Nanobody edits against a CRM domain-containing protein from Bacilli

Target sequence: MNLTGKQKRFLRSKAHHLNPIFQIGKNGLNKEVIVQINEALEKRELIKVGLLQNTDEVAQDVADALEKEIGCNAVQVIGRVIVLFKKSNQEKYQRISTEIPRAK

Starting nanobody, numbered sequentially along the chain: EVQLVESGGGVVQPGGSLRLSCAASGSIDLESRVAWYRQAPGKQRELVALILFTGRTKSADSVKGRFTISRVNAKDTVYLQMNSLRPEDTALYYCYMRRGSLDGGSDYWGQGTLVTVSS

Here is the predicted structure of the unmutated complex.
């Protein structure tokens, strides 16, 4: 989804108080972790993913890979925390996506 | 079940080159840590190079600039290109993969392929 700067700022504000629900550590990023993150995005639309100190992964690399593999938006990368957004395919979970400021 | 099979080892003169291959049986799906380790006689096993799911690589200082790890996802294969080989590179080279979820994981090792650098 192509997000405007205004839309990204809205999503960062909504994410401000969220805690990471995934921690990427020794096992790093792989397809099993990507599936789990995508499943969480389908229900929550906006999540944080953290990287533990014991990982060899780099946050920006992980964010880029997640965008490519899932088709989500990494709306913020700060330190070891990544904020991800993806509109849910199920209307009952479309809460954040319905609140996004309209483009144009 | 993942099984790792190395190939490409052999005897080579100092300054020569070798390319090691590691083929994974089953779905490789490029796990989070795929690496080459080596163990020379009388020494501990050491990391030579690793490649992450994201494509980022790291290598030991002793081989930096001479060895390059790579992978080809379509072939489920990881390679180690070894250039400018030295006698101290003589070792048994192991392919390694760590596979798992956020909660746990498993280490997989190959049987090893011998590299001998001698004049």
């Amino acid at each position: 989804m192509n997000l405007t700067g205004k839309q990204k700022r809205f999503l960062r504000s909504k994410a401000h108080h969220l805690n990471p629900i995934f921690q990427i550590g020794k096992n790093g990023l792989n397809k099993e972790v990507i599936v789990q993150i995508n499943e969480a995005l389908e229900k929550r639309e906006l999540i944080k993913v953290g990287l533990l100190q014991n990982t060899d992964e780099v946050a920006q690399d992980v964010a880029d890979a997640l965008e490519k593999e899932i088709g989500c938006n990494a709306v913020q990368v700060i330190g070891r925390v990544i904020v991800l957004f993806k509109k849910s395919n199920q209307e009952k979970y479309q809460r954040i996506s319905t609140e996004i400021p309209r483009a144009k | 079940e993942v099984q790792l099979v190395e190939s490409g080892g052999g005897v080579v003169q100092p300054g020569g080159s070798l390319r090691l291959s590691c083929a994974a049986s089953g779905s490789i799906d490029l796990e989070s840590r795929v690496a080459w380790y080596r163990q020379a006689p009388g020494k501990q096993r050491e990391l030579v190079a690793l490649i992450l799911f994201t494509g980022r690589t790291k290598s030991a200082d002793s081989v930096k600039g001479r060895f390059t790890i790579s992978r080809v996802n379509a072939k489920d294969t990881v390679y180690l290109q070894m250039n400018s080989l030295r006698p101290e590179d003589t070792a048994l080279y192991y392919c390694y993969m760590r596979r798992g979820s956020l909660d746990g994981g498993s280490d997989y090792w190959g049987q090893g392929t011998l590299v001998t650098v001698s004049s």

All structures and outcomes here were computed, and none was confirmed by experiment.

1. The binder edits R56->A, R98->Q and G104->Q gave a much lower predicted affinity than the starting design, which served as the reference. There, binder R56 lay against target V58 and formed a salt bridge with target D61, while R98 and the backbone of G104, both in CDR3, hydrogen-bonded to target N27. The mutant could not be placed reliably, and no single edit could be blamed.

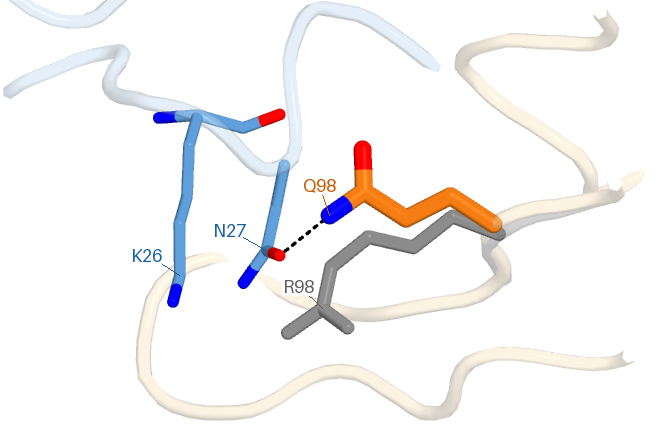
Binder edit R98->Q near target K26 and N27, with the old side chain gray, the new one orange and target residues blue. Throughout, dashed lines are the polar contacts of just the one model drawn; the text counts only contacts that most of the models share.

2. With L52->Y, T54->N and S101->G, the binder was predicted to bind far more weakly than the reference. Its CDR2 residues L52 and T54 had rested against target D56 and E57 and against target D61, respectively, and its S101 made a backbone hydrogen bond to target N27. A bulky tyrosine may have crowded CDR2, or glycine loosened CDR3, but the mutant's position was too uncertain to tell.

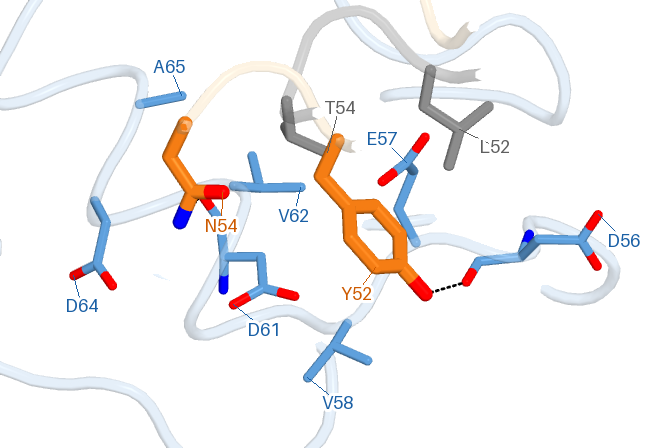
Binder edits T54->N and L52->Y near target D56, E57, D61 and V62.

3. Combining R56->L, K58->Y and R98->E in the binder lowered predicted affinity sharply. Binder R56 and K58 had paired with target D61 and D56, respectively, and binder R98 had hydrogen-bonded to target N27. No dependable complex emerged, plausibly because the edits withdrew positive charge from a binder facing acidic residues.

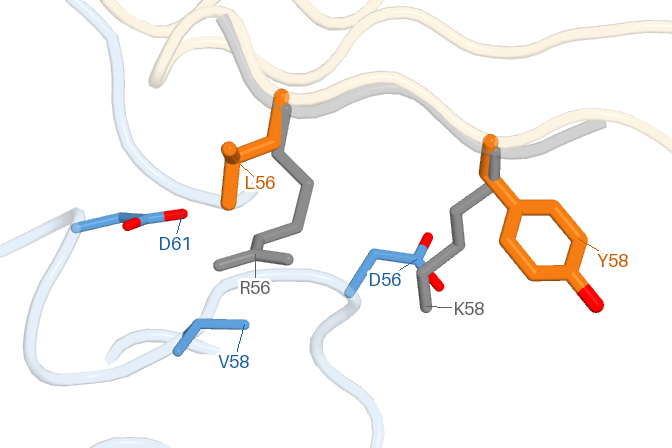
Binder edits R56->L and K58->Y near target D56, V58 and D61, with the mutant laid onto the reference pose.

4. R56->V alone left the binder predicted to bind much more weakly, with no settled orientation. Arginine had offered a long aliphatic stem to target V58 and a charged tip to target D61. Valine is hydrophobic but short and neutral, so the loss suggested that reach, charge or both mattered here.

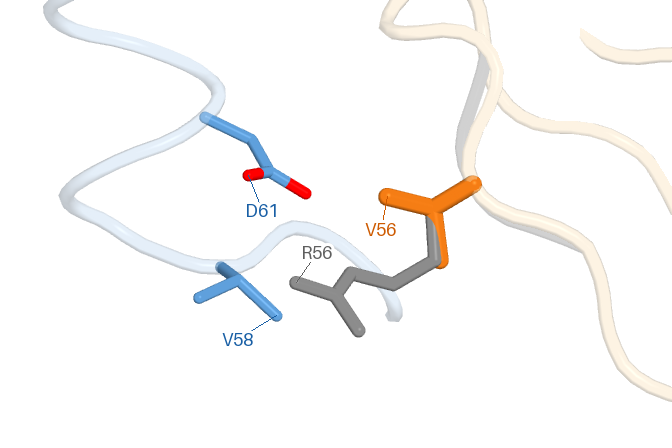
Binder edit R56->V near target V58 and D61, with the mutant laid onto the reference pose.

5. Predicted affinity fell steeply with the CDR3 edit G100->N. Binder G100 had made a backbone hydrogen bond to target N30, whereas the mutant had no trustworthy placement. Asparagine can make the same backbone bond, so its side chain may have lacked room or disfavored a loop shape open to glycine.

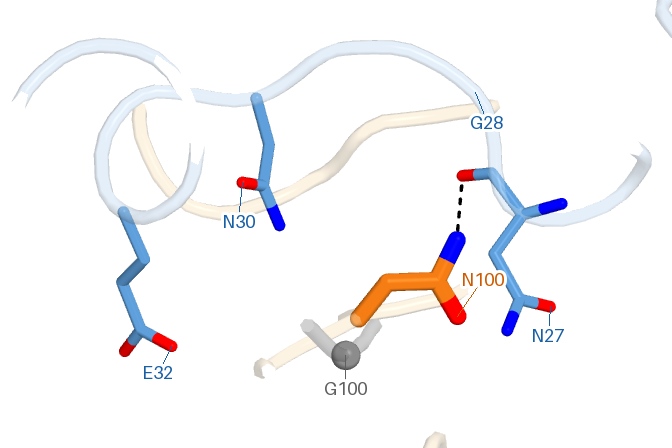
Binder edit G100->N near target N27, G28, N30 and E32.

6. A mutant carrying S32->Y, G100->N and L102->K was predicted to bind far more weakly than the reference, and its arrangement on the target was unresolved. Binder S32 had only grazed target N27, L29 and N30, while binder L102 nestled against target F22 and V33. Lysine seemed a poor match for that nonpolar patch, but G100->N had caused a large loss by itself, so the other edits could not be judged.

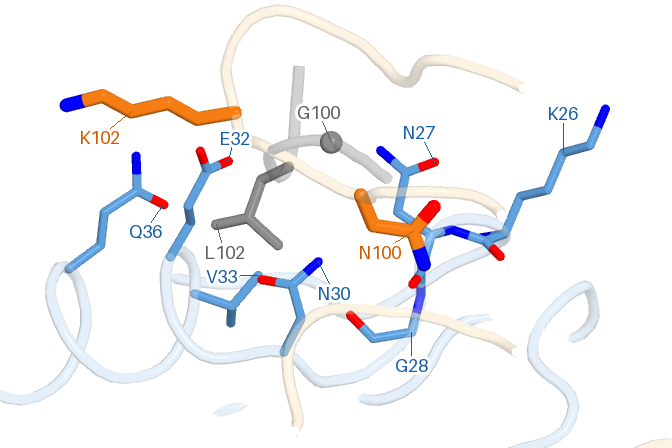
Binder edits L102->K and G100->N near target N27, N30, V33 and Q36, with the mutant laid onto the reference pose.

7. The binder edits D29->W, R33->H and L52->G brought a much lower predicted affinity. In CDR1, D29 had formed a salt bridge with target K31, and R33 with target D56. Tryptophan and a mostly neutral histidine are poor substitutes in such pairs, and glycine removed the side chain lying against target D56 and E57. Any of these could explain why no clear binding mode was found.

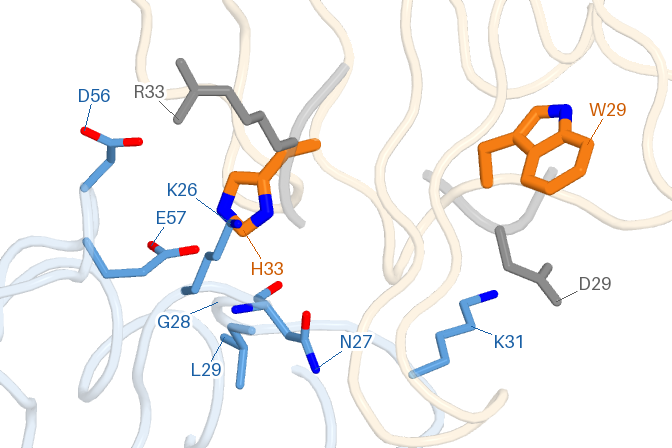
Binder edits D29->W and R33->H near target K31, D56 and E57, with the mutant laid onto the reference pose.

8. G105->D was predicted to weaken binding, though less severely than the preceding mutants. Binder G105 had only brushed target N27, and the mutant's placement was uncertain, so the contacts explained little. Reduced freedom in the CDR3 backbone was one possibility.

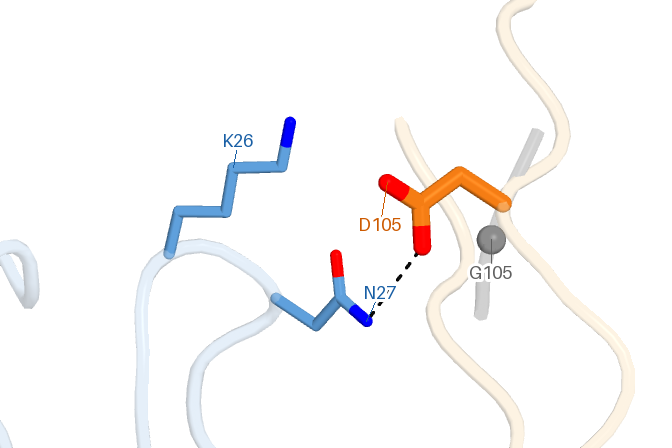
Binder edit G105->D near target K26 and N27.

9. With R56->N, the binder's predicted affinity was far below that of the reference, and no reliable complex was obtained. Asparagine can donate hydrogen bonds, but it lacks the charge with which arginine met target D61 and the long stem that lay along target V58. Together with the valine result, this suggested that neither a short polar nor a short nonpolar side chain sufficed.

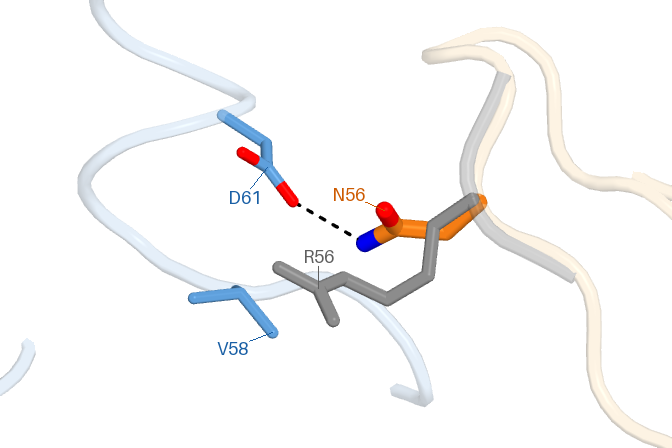
Binder edit R56->N near target V58 and D61.

10. The mutant with L30->N, R33->K and L102->F was predicted to bind more tightly and became the reference. Binder L30 had made no consistent contact, but asparagine settled against target N30 and K31, hydrogen-bonding to the K31 backbone and to target E32. Binder K33 preserved the salt bridge with target D56. Binder F102 kept leucine's contacts with target F22 and V33 and also reached Q23, Q36 and I37, as though the larger ring filled this patch more fully. Elsewhere, binder T54 gained a hydrogen bond to target E57 and contact with E57 and V62, while binder K58 lost its salt bridge with target D56. The gain could not be assigned to any one edit.

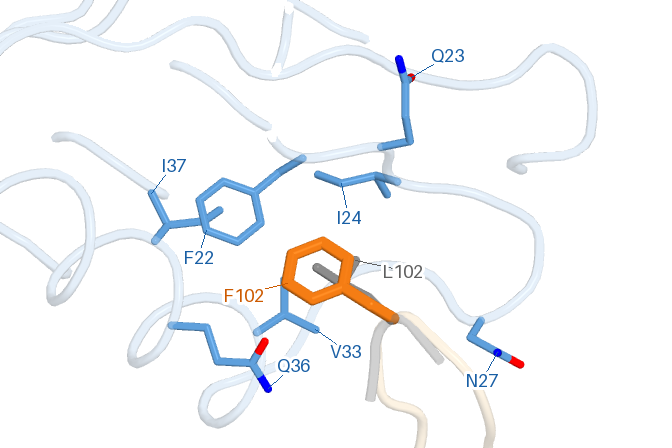
Binder edit L102->F near target F22, Q23, V33, Q36 and I37.

11. Against this new reference, F53->Q, K58->H and F102->N greatly reduced the binder's predicted affinity. Its F53 had lain against target L29, N30, K31 and I34, its F102 had covered the patch around target F22 and V33, and its K58 had hydrogen-bonded to the backbone of target D56. Exchanging both rings for polar amides probably sacrificed nonpolar burial, although the mutant yielded no credible complex to inspect.

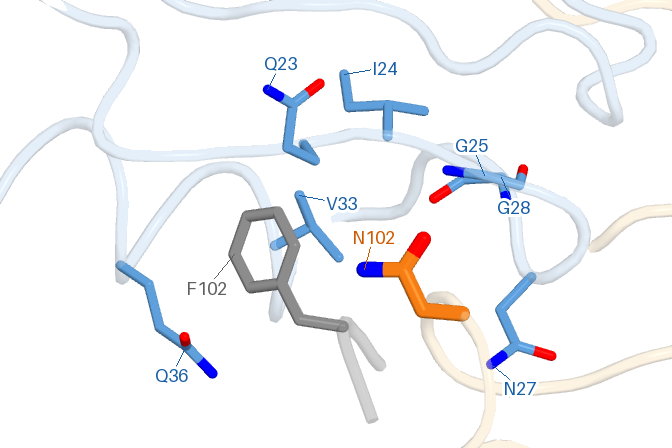
Binder edit F102->N near target Q23, V33 and Q36, with the mutant laid onto the reference pose.

12. V34->M left predicted affinity essentially unchanged and was not carried forward. Neither side chain at this CDR1 position of the binder made lasting contact with the target. Binder T54 lost its contact with target V62, apparently at little cost.

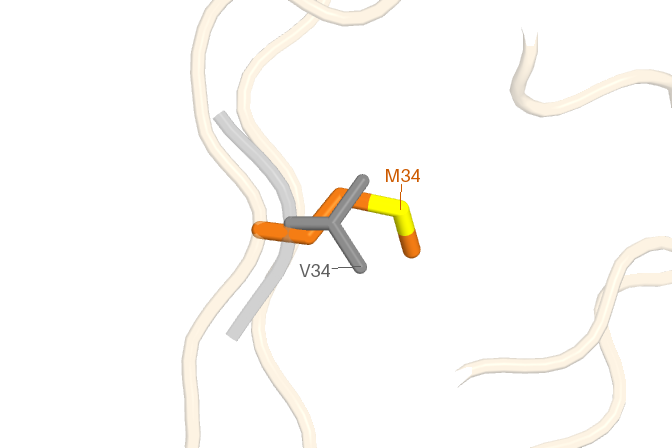
Binder edit V34->M, with no target residue close enough to be drawn.

13. Much weaker binding was predicted for the binder edits N30->D, R56->K and F102->L, and the mutant's position was ill defined. Aspartate removed the amide donor of binder N30 and introduced a negative charge near target E32. Lysine kept the charge at binder position 56 but lacked arginine's forked tip for target D61. Leucine, tolerated in the starting design, had covered less of the patch around target V33. These conservative-looking edits were not tested separately.

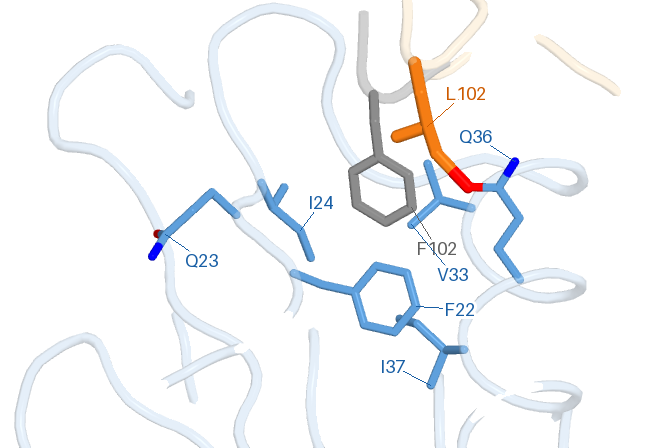
Binder edit F102->L near target F22, V33, Q36 and I37.

14. The binder carrying L52->I, T54->E and D103->E had a far lower predicted affinity and no stable placement. Its T54 had hydrogen-bonded to target E57 and sat against D61 and V62, so glutamate there probably met charge repulsion. Isoleucine also changed the shape presented to target D56 and E57, whereas binder D103 had made only glancing contact with target N27. The individual effects remained unknown.

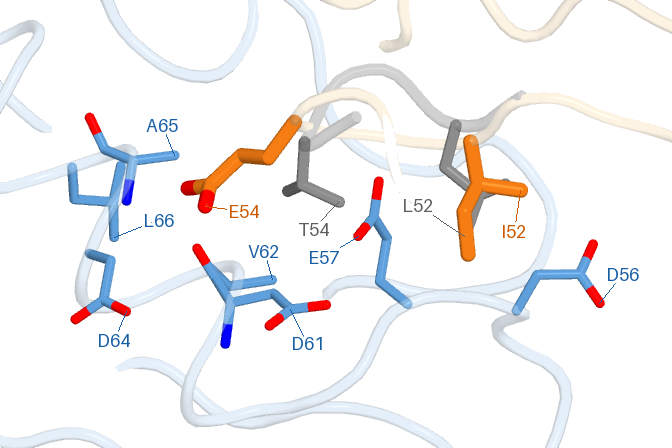
Binder edits T54->E and L52->I near target D56, E57, D61 and V62, with the mutant laid onto the reference pose.

15. The single edit F53->N was predicted to make binding much weaker, leaving the binder without a well-defined position. Its phenyl ring had fitted against target L29, N30, K31 and I34, a surface that a small polar amide could hardly cover. This pointed to a need for nonpolar bulk, consistent with the earlier mutant containing F53->Q.

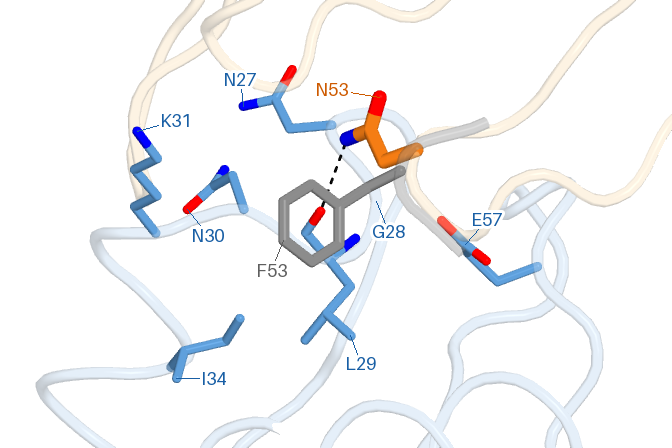
Binder edit F53->N near target L29, N30, K31 and I34.

16. With E31->M in CDR1, the binder was predicted to bind much more tightly, and the edit was kept. Binder E31 had only skimmed target L29, and methionine made no persistent contact. Neighboring binder N30 gained a backbone hydrogen bond to target N30 but lost its bond to target E32, while binder T54 and F102 lost contact with target V62 and Q23, respectively. These shifts did not explain so large a gain. Removing a negative charge near a partly acidic surface, or resettling CDR1, may have contributed.

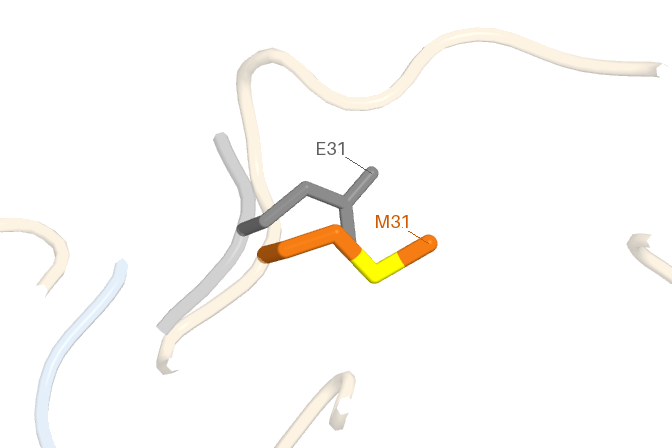
Binder edit E31->M, with no target residue close enough to be drawn.

The best design overall carried L30->N, E31->M, R33->K and L102->F. Its predicted affinity was much higher than that of the starting design, although the modelled interface was only moderately confident.

Final sequence: EVQLVESGGGVVQPGGSLRLSCAASGSIDNMSKVAWYRQAPGKQRELVALILFTGRTKSADSVKGRFTISRVNAKDTVYLQMNSLRPEDTALYYCYMRRGSFDGGSDYWGQGTLVTVSS

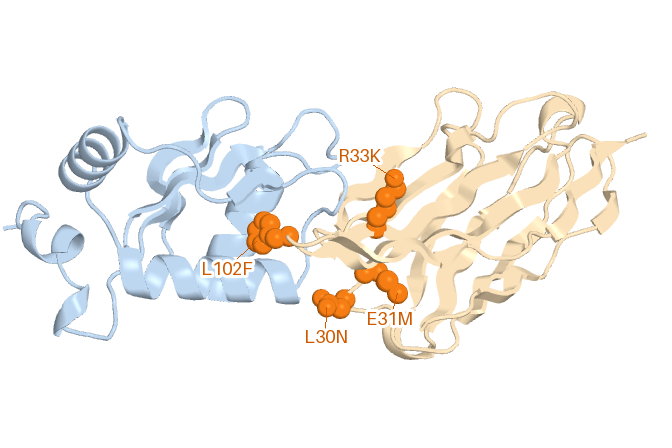
The whole final complex, with the target pale blue, the binder pale orange and side chains that differ from the start shown as orange spheres.

The predictions favored a binder with aromatic side chains on the target's nonpolar patches: F53 against target L29 and I34, and F102 against target F22, V33 and I37. At the acidic stretch, they favored binder R56 reaching past target V58 to D61, a positive residue at binder position 33 for target D56, and the neutral L52 and T54 beside target E57. Along the target loop from K26 to N30, they favored hydrogen bonds from binder N30, S32 and R98 and from the backbones of G100, S101 and G104. They also preferred methionine to glutamate at binder position 31, despite its lack of steady contact.

The clearest things to avoid, each predicted to weaken binding on its own, were a short neutral residue at binder position 56, a small polar one at 53, asparagine at 100 and aspartate at 105. The cases against acidic residues at binder positions 30, 54 and 98 and against polar ones at 102 were less certain, as they rested only on combined edits.